# Shaping a Nanobody to Gamma-Glutamylcyclotransferase

A tryptophan, the largest of the amino acids, sits beside a tyrosine in a loop of gamma-glutamylcyclotransferase from Rhodobacterales. This aromatic pair marks the site addressed here by a nanobody of 117 residues. All structures and binding outcomes below are computational estimates, and none has been measured.

Target sequence: MPGLTGIDLVFVYGTLRPAVAHAAAARHLLREAQVLGPATVAGRLYLLSWYPGLVAARAAGDQVRGDLLALPAGSSLLKALDAYEGYDPAVPAASPFRRECREVTGPQGRVAAWLYAWHGPLEGARRIPSGDFISWEG

Starting nanobody: QVQLAESGGGLVQPGGSLRLSCSASGGLTGIFSVGWYRQAPGKQRELVASIRWPGIGGTNYADSVKGRFTISRDNVEKRVYLEMNNLKPEDTAVYYCNALYGSKYYWGQGTQVTVSS

Numbering runs sequentially along each chain, not by an antibody scheme. The nanobody's three binding loops are CDR1, CDR2 and CDR3. Every swap is made in the nanobody, and each candidate is compared with the parent sequence, meaning the best design up to that point.

## T59N

Thr59, in CDR2, only grazes the target's Trp50. Swapping it for asparagine leaves predicted binding essentially unchanged, and the parent sequence stays. Asn59 has no consistent contact, while the nanobody's Ser50 now rests against the tryptophan, so one minor contact may simply replace another.

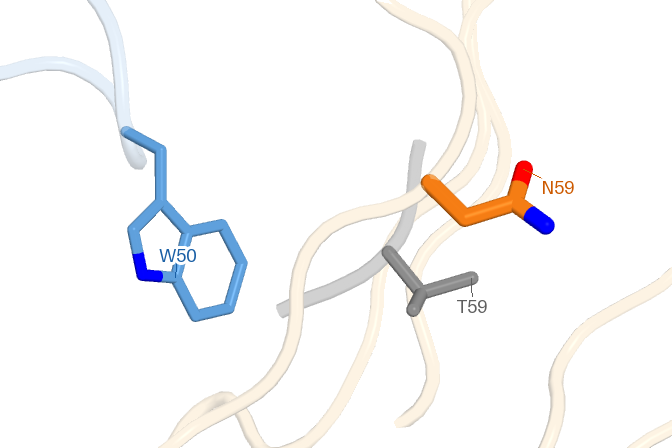
T59N beside target Trp50, with the old side chain in gray, the new one in orange and the target in blue, as in every close-up. Each close-up shows one of several predicted models, with close polar atoms joined by dashes; the text follows the consensus of the predictions, so the two can differ.

## G58S

Gly58, also in CDR2, brushes the same tryptophan. Serine here brings a predicted loss and is dropped. The model cannot place this candidate reliably. Possibly the loop needs a backbone shape that glycine, lacking a side chain, adopts most easily.

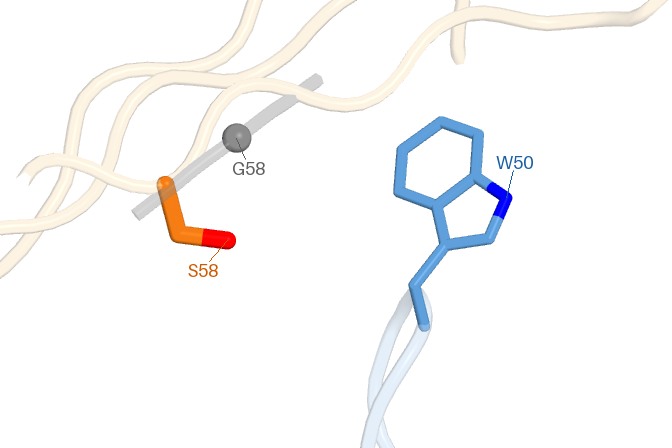
G58S beside target Trp50.

## G57P

Gly57 in CDR2 makes no lasting contact with the target. Its swap to proline yields a predicted gain and enters the parent sequence. Pro57 has no lasting contact either, so the benefit is probably indirect: the proline ring restricts the backbone and may hold the loop in a useful shape.

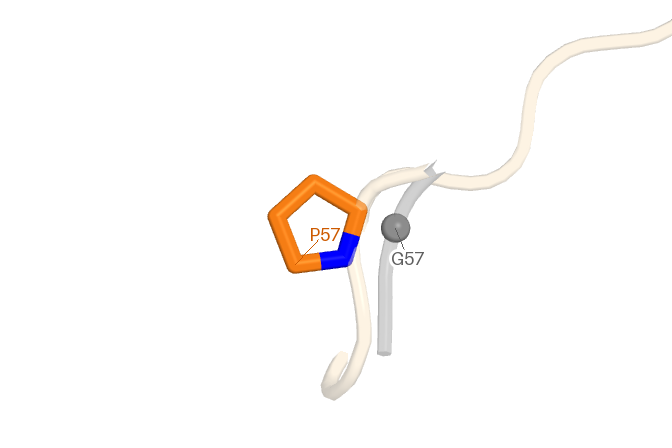
G57P, with no target residue near enough to draw.

## G102R

In CDR3, Gly102 forms a backbone-to-backbone hydrogen bond with the target's Ala94. With arginine there, the predicted loss is large, and the swap is not kept. Arg102 merely skims target Ala93 and Ala94. The nanobody's Tyr101 loses its packing on Ala94, and its Ser103 loses a hydrogen bond to the target's His119 backbone. A new bond from nanobody Ser50 to target Ser49 apparently cannot offset this loosening of CDR3.

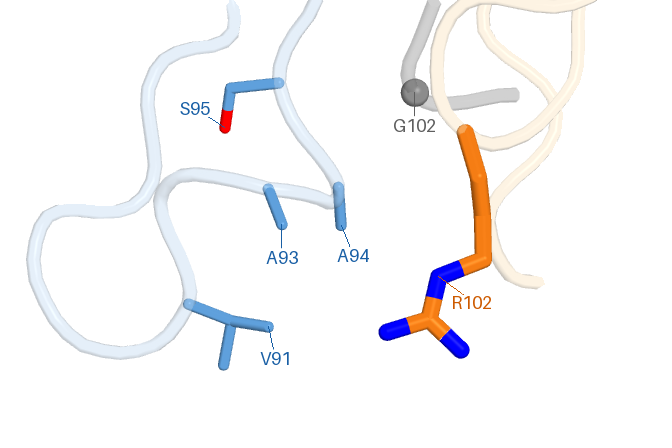
G102R with target Val91, Ala93, Ala94 and Ser95.

## P54M

Pro54, in CDR2, lightly touches the target's Ala83, Tyr84 and Gly86. Methionine gives a predicted gain and joins Pro57 in the parent sequence. Yet Met54 only grazes Gly86, and the nanobody's Gly55 loses a backbone hydrogen bond to target Ala83. The contacts do not explain the gain, though removing a proline may let the loop relax.

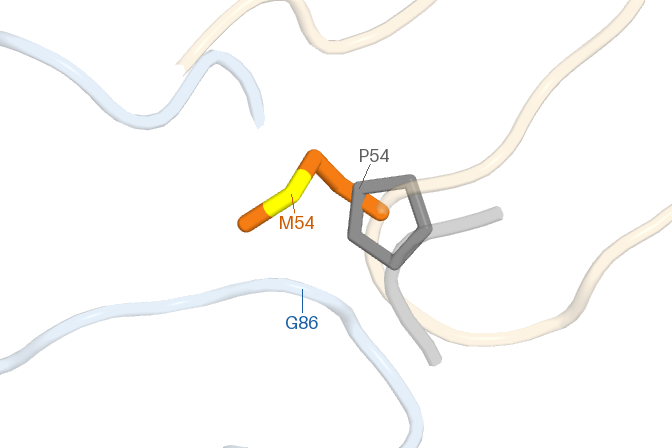
P54M beside target Gly86.

## T29S, S33D, I56P and S103V

Thr29 and Ser33 in CDR1 have no regular target contact. Ile56 in CDR2 lies against target Tyr84 and shares a backbone hydrogen bond with it, while Ser103 in CDR3 bonds to target Arg98 and the His119 backbone. Together the four swaps cause a large predicted loss and are discarded.

Ser29 remains unengaged, Asp33 bonds to target Tyr51, and Pro56 packs against target Ala25 and Tyr84. However, proline has no backbone amide hydrogen and valine no hydroxyl, and the hydrogen bonds at positions 56 and 103 vanish. Nanobody residues 101 and 102 also release target Ala94. These losses plausibly outweigh the new contacts, but no single swap can be blamed.

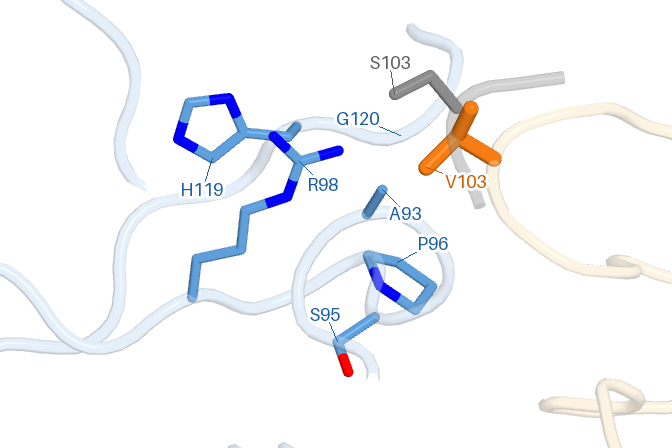
S103V with target Ala93, Ser95, Pro96, Arg98, His119 and Gly120.

## G102R with Met54 in place

This candidate repeats the arginine swap on the updated parent sequence, where Gly102 still bonds to the target's Ala94 backbone. A predicted loss follows, so glycine stays. Arg102 again only skims Ala93 and Ala94, the same neighboring contacts disappear, and nanobody Leu100 also leaves target Pro96. Introduced alone, arginine seems to unseat the loop while offering little in return.

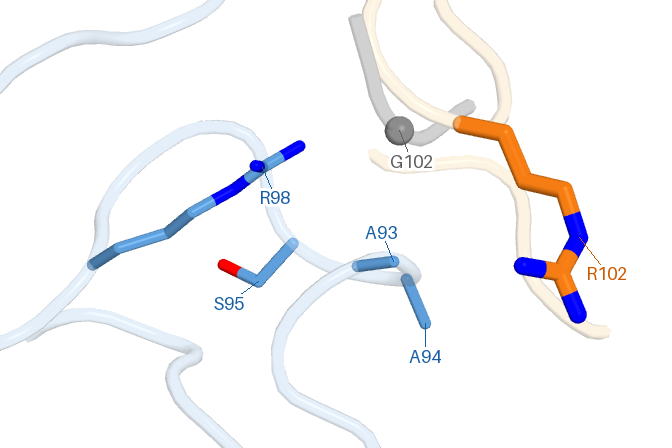
G102R with target Ala93, Ala94, Ser95 and Arg98.

## T59I, L100F, Y101G and G102S

Thr59 in CDR2 grazes target Trp50. In CDR3, Leu100 nestles against target Pro96, Trp118 and Pro121, while Tyr101 and Gly102 hold target Ala94. The combination suffers a large predicted loss and is set aside. No dependable binding arrangement emerges. Altering three consecutive contact residues probably spoils the fit of CDR3, although their separate effects are unknown.

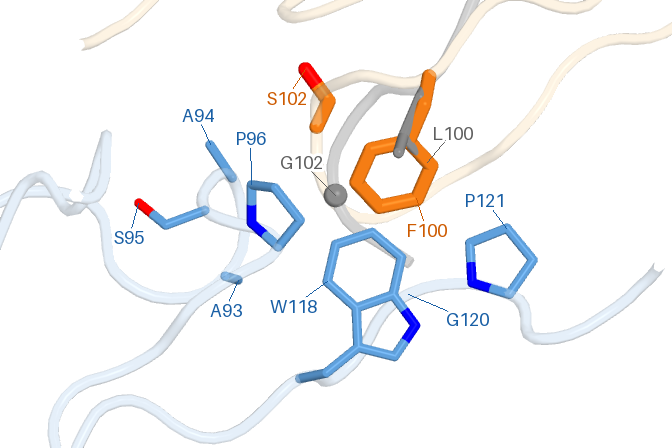
L100F and G102S with target Ala93, Ala94, Ser95, Pro96, Trp118, Gly120 and Pro121.

## Y105E

Tyr105, in CDR3, rests on the target's Pro121. Glutamate produces a large predicted loss, and the parent sequence keeps tyrosine. Glu105 still packs on Pro121, so the contacts leave the result unexplained. Aromatic rings often pair well with proline, which may matter in this version of the loop.

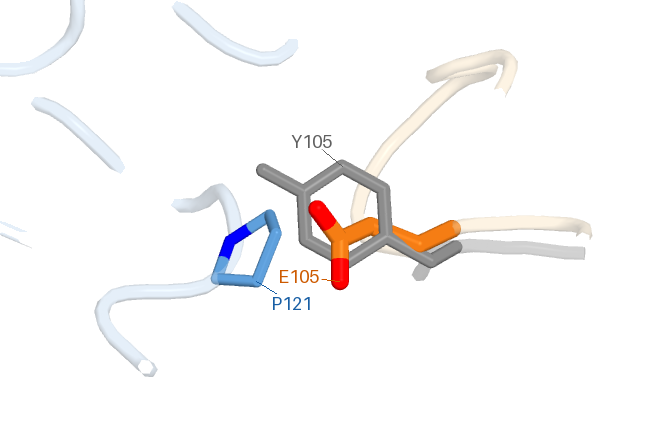
Y105E beside target Pro121.

## M54R, G102R, S103T and K104E

Met54 in CDR2 brushes target Gly86, and Lys104 in CDR3 brushes target Pro121. Gly102 and Ser103 supply hydrogen bonds to target Ala94, Arg98 and His119. Swapping all four gives neither a clear predicted gain nor a loss, and the parent sequence stands.

Arg54 bonds to the Gly86 backbone, Arg102 packs on Ala94 in place of Tyr101, Thr103 packs on His119, and Glu104 has no stable contact. These new contacts may balance the lost hydrogen bonds. Something among the accompanying swaps appears to offset the cost of Arg102.

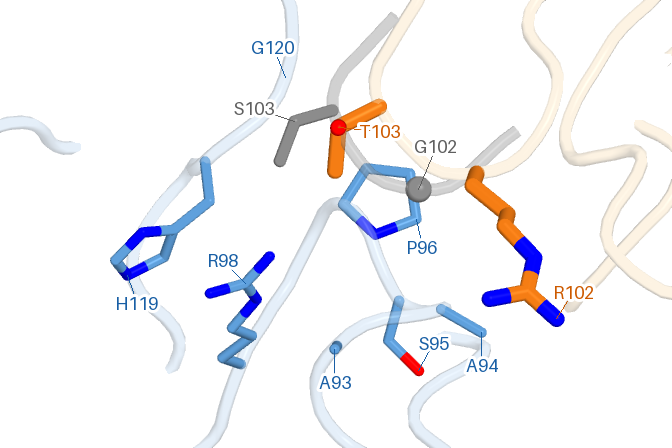
S103T and G102R with target Ala93, Ala94, Ser95, Pro96, Arg98, His119 and Gly120.

## Y101W

Tyr101 in CDR3 leans on the target's Ala94. Predicted binding holds level with tryptophan, which is not adopted. Trp101 makes the same contact, and a small alanine presumably offers little extra surface to a larger ring.

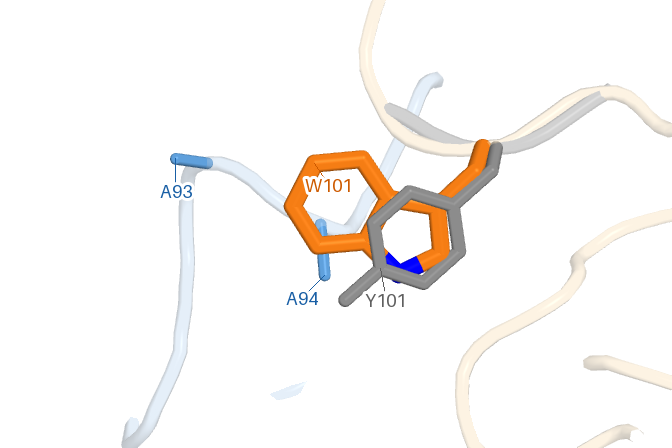
Y101W with target Ala93 and Ala94.

## W53L, G102R, S103T and Y105E

Trp53 in CDR2 has no persistent target contact. In CDR3, Gly102 bonds to target Ala94, Ser103 bonds to target Arg98 and His119, and Tyr105 covers target Pro121. The result is a predicted gain, and all four swaps pass into the parent sequence.

Leu53 has no persistent contact either. Arg102 now bonds to the Ala93 backbone and takes over packing on Ala94 from Tyr101, Thr103 lies against His119, and Glu105 remains on Pro121. The nanobody's Phe32 also picks up target Tyr51. G102R and Y105E each gave predicted losses alone, so their effects seem to depend on their surroundings, and the credit belongs to the set.

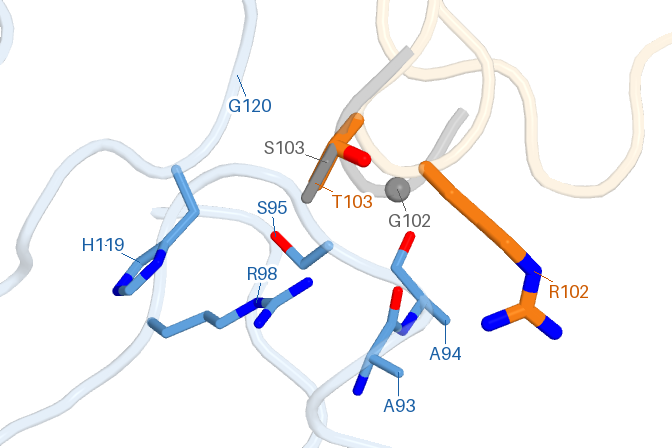
G102R and S103T with target Ala93, Ala94, Ser95, Arg98, His119 and Gly120.

## T103Y

Thr103 in CDR3 sits against the target's His119. Tyrosine leads to a predicted loss, so threonine remains. Tyr103 actually reaches more of the target, keeping His119, adding Pro96 and hydrogen bonding to Arg98. Contacts alone cannot account for this, though the bulky ring may strain the loop.

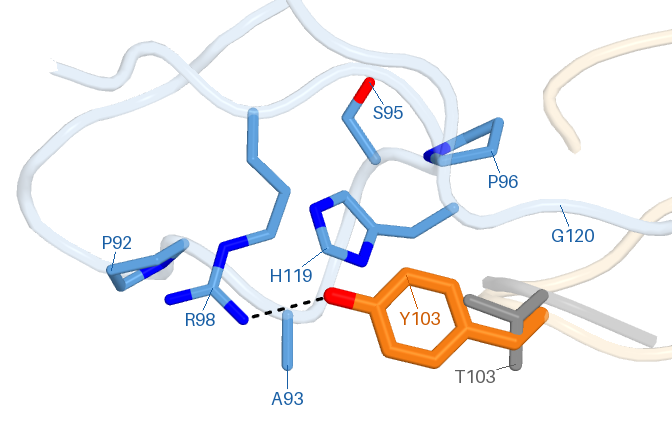
T103Y with target Pro92, Ala93, Ser95, Pro96, Arg98, His119 and Gly120.

## F32S

Phe32, in CDR1, packs among the target's Tyr51, Pro96, Phe97 and Trp118. A large predicted loss accompanies the swap to serine, which is rejected. Ser32 retains only a faint touch on Pro96. A small polar side chain probably leaves this cluster of hydrophobic rings unfilled.

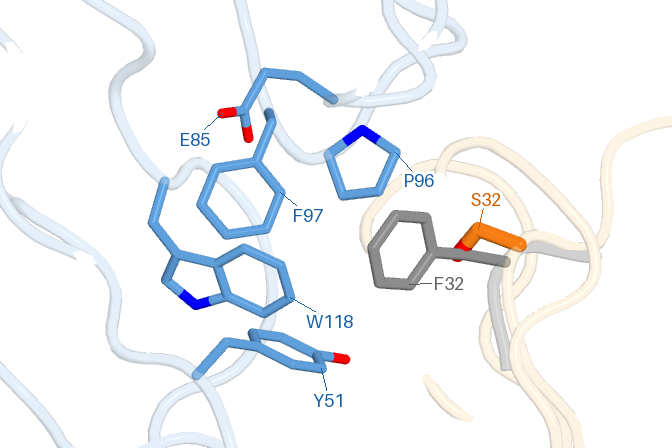
F32S with target Tyr51, Glu85, Pro96, Phe97 and Trp118.

## R52I

Arg52, in CDR2, lies along the target's Trp50, Tyr51 and Phe97 and bonds to its Glu85 backbone. Isoleucine incurs a large predicted loss and is not retained. The model finds no convincing placement for the candidate. Arginine can lay its flat, charged end against aromatic rings while donating hydrogen bonds, a combination that the shorter, nonpolar isoleucine cannot supply and that the site likely needs.

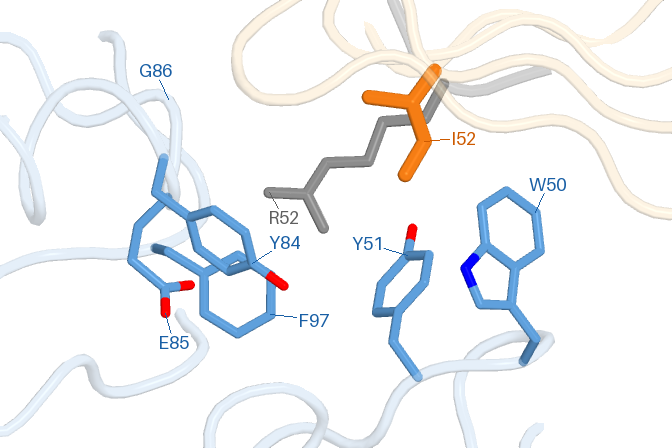
R52I with target Trp50, Tyr51, Tyr84, Glu85, Gly86 and Phe97.

## G58P

Gly58 in CDR2 still grazes target Trp50. Proline registers a predicted loss, and glycine is kept. Pro58 has no steady contact, and although nanobody Leu47, Ile56 and Thr103 gain packing, Phe32 leaves target Tyr51 and Trp118. As with serine, restricting this glycine may disturb how the nanobody sits.

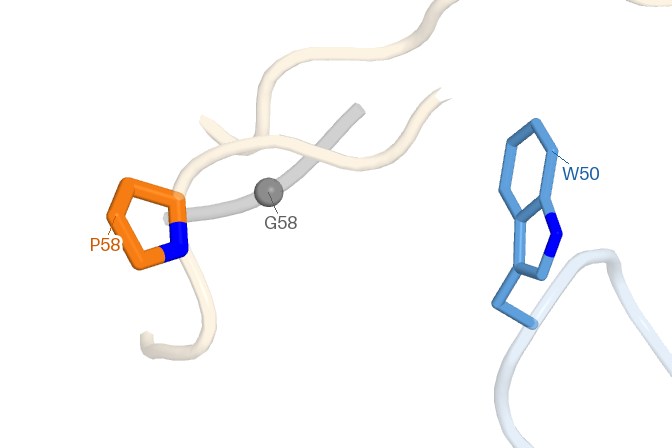
G58P beside target Trp50.

## G55S

Gly55, in CDR2, skims the target from Ala83 to Gly86. Serine carries a large predicted loss, leaving the parent sequence unchanged. Ser55 packs on target Tyr84 and bonds to its backbone, as nanobody Arg52 now also does. But Ile56 loses its own backbone bond there, and Phe32 leaves target Tyr51 and Trp118. Even a small side chain seems enough to shift the interface.

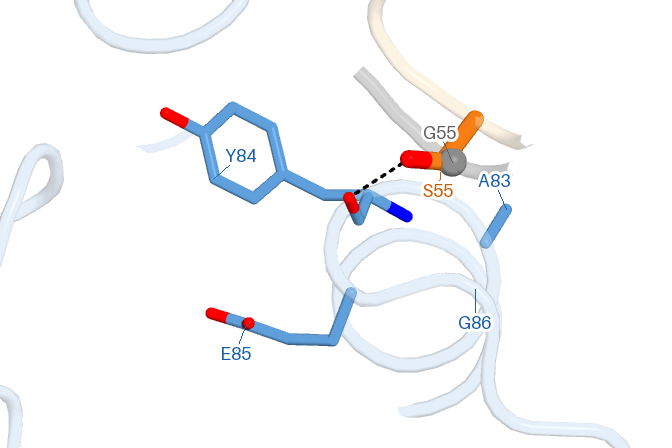
G55S with target Ala83, Tyr84, Glu85 and Gly86.

## What the target asks of a binder

The best design carries W53L, P54M, G57P, G102R, S103T and Y105E. It shows a large predicted gain over the starting nanobody, and its interface is modelled with confidence.

Final nanobody: QVQLAESGGGLVQPGGSLRLSCSASGGLTGIFSVGWYRQAPGKQRELVASIRLMGIPGTNYADSVKGRFTISRDNVEKRVYLEMNNLKPEDTAVYYCNALYRTKEYWGQGTQVTVSS

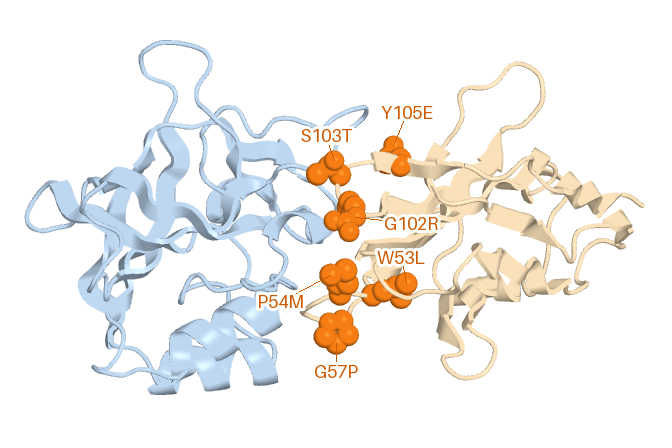
The final complex, with the target in pale blue, the nanobody in pale orange and side chains that differ from the start as orange spheres.

The predictions favor two anchors on the target's aromatic surface: a hydrophobic ring at nanobody position 32, set among Tyr51, Pro96, Phe97 and Trp118, and arginine at 52, spanning Trp50, Tyr51 and Phe97 and bonding to the Glu85 backbone. Nanobody Leu100 adds nonpolar packing on target Pro96, Trp118 and Pro121, while Ile56 holds target Tyr84 through both packing and a backbone bond, though neither was changed alone.

In CDR2, the predictions favor glycine at 55 and 58, proline at 57, and methionine over proline at 54, beside target Gly86. In CDR3, they favor Arg102 at target Ala93 and Ala94, a compact Thr103 at His119 and Glu105 at Pro121, taken as a set together with Leu53 in CDR2. They disfavor shrinking either anchor, replacing those two glycines, placing a bulky ring at 103, or introducing Arg102 or Glu105 alone. New contacts at the edge appear to be worth little when they pull the central residues out of place.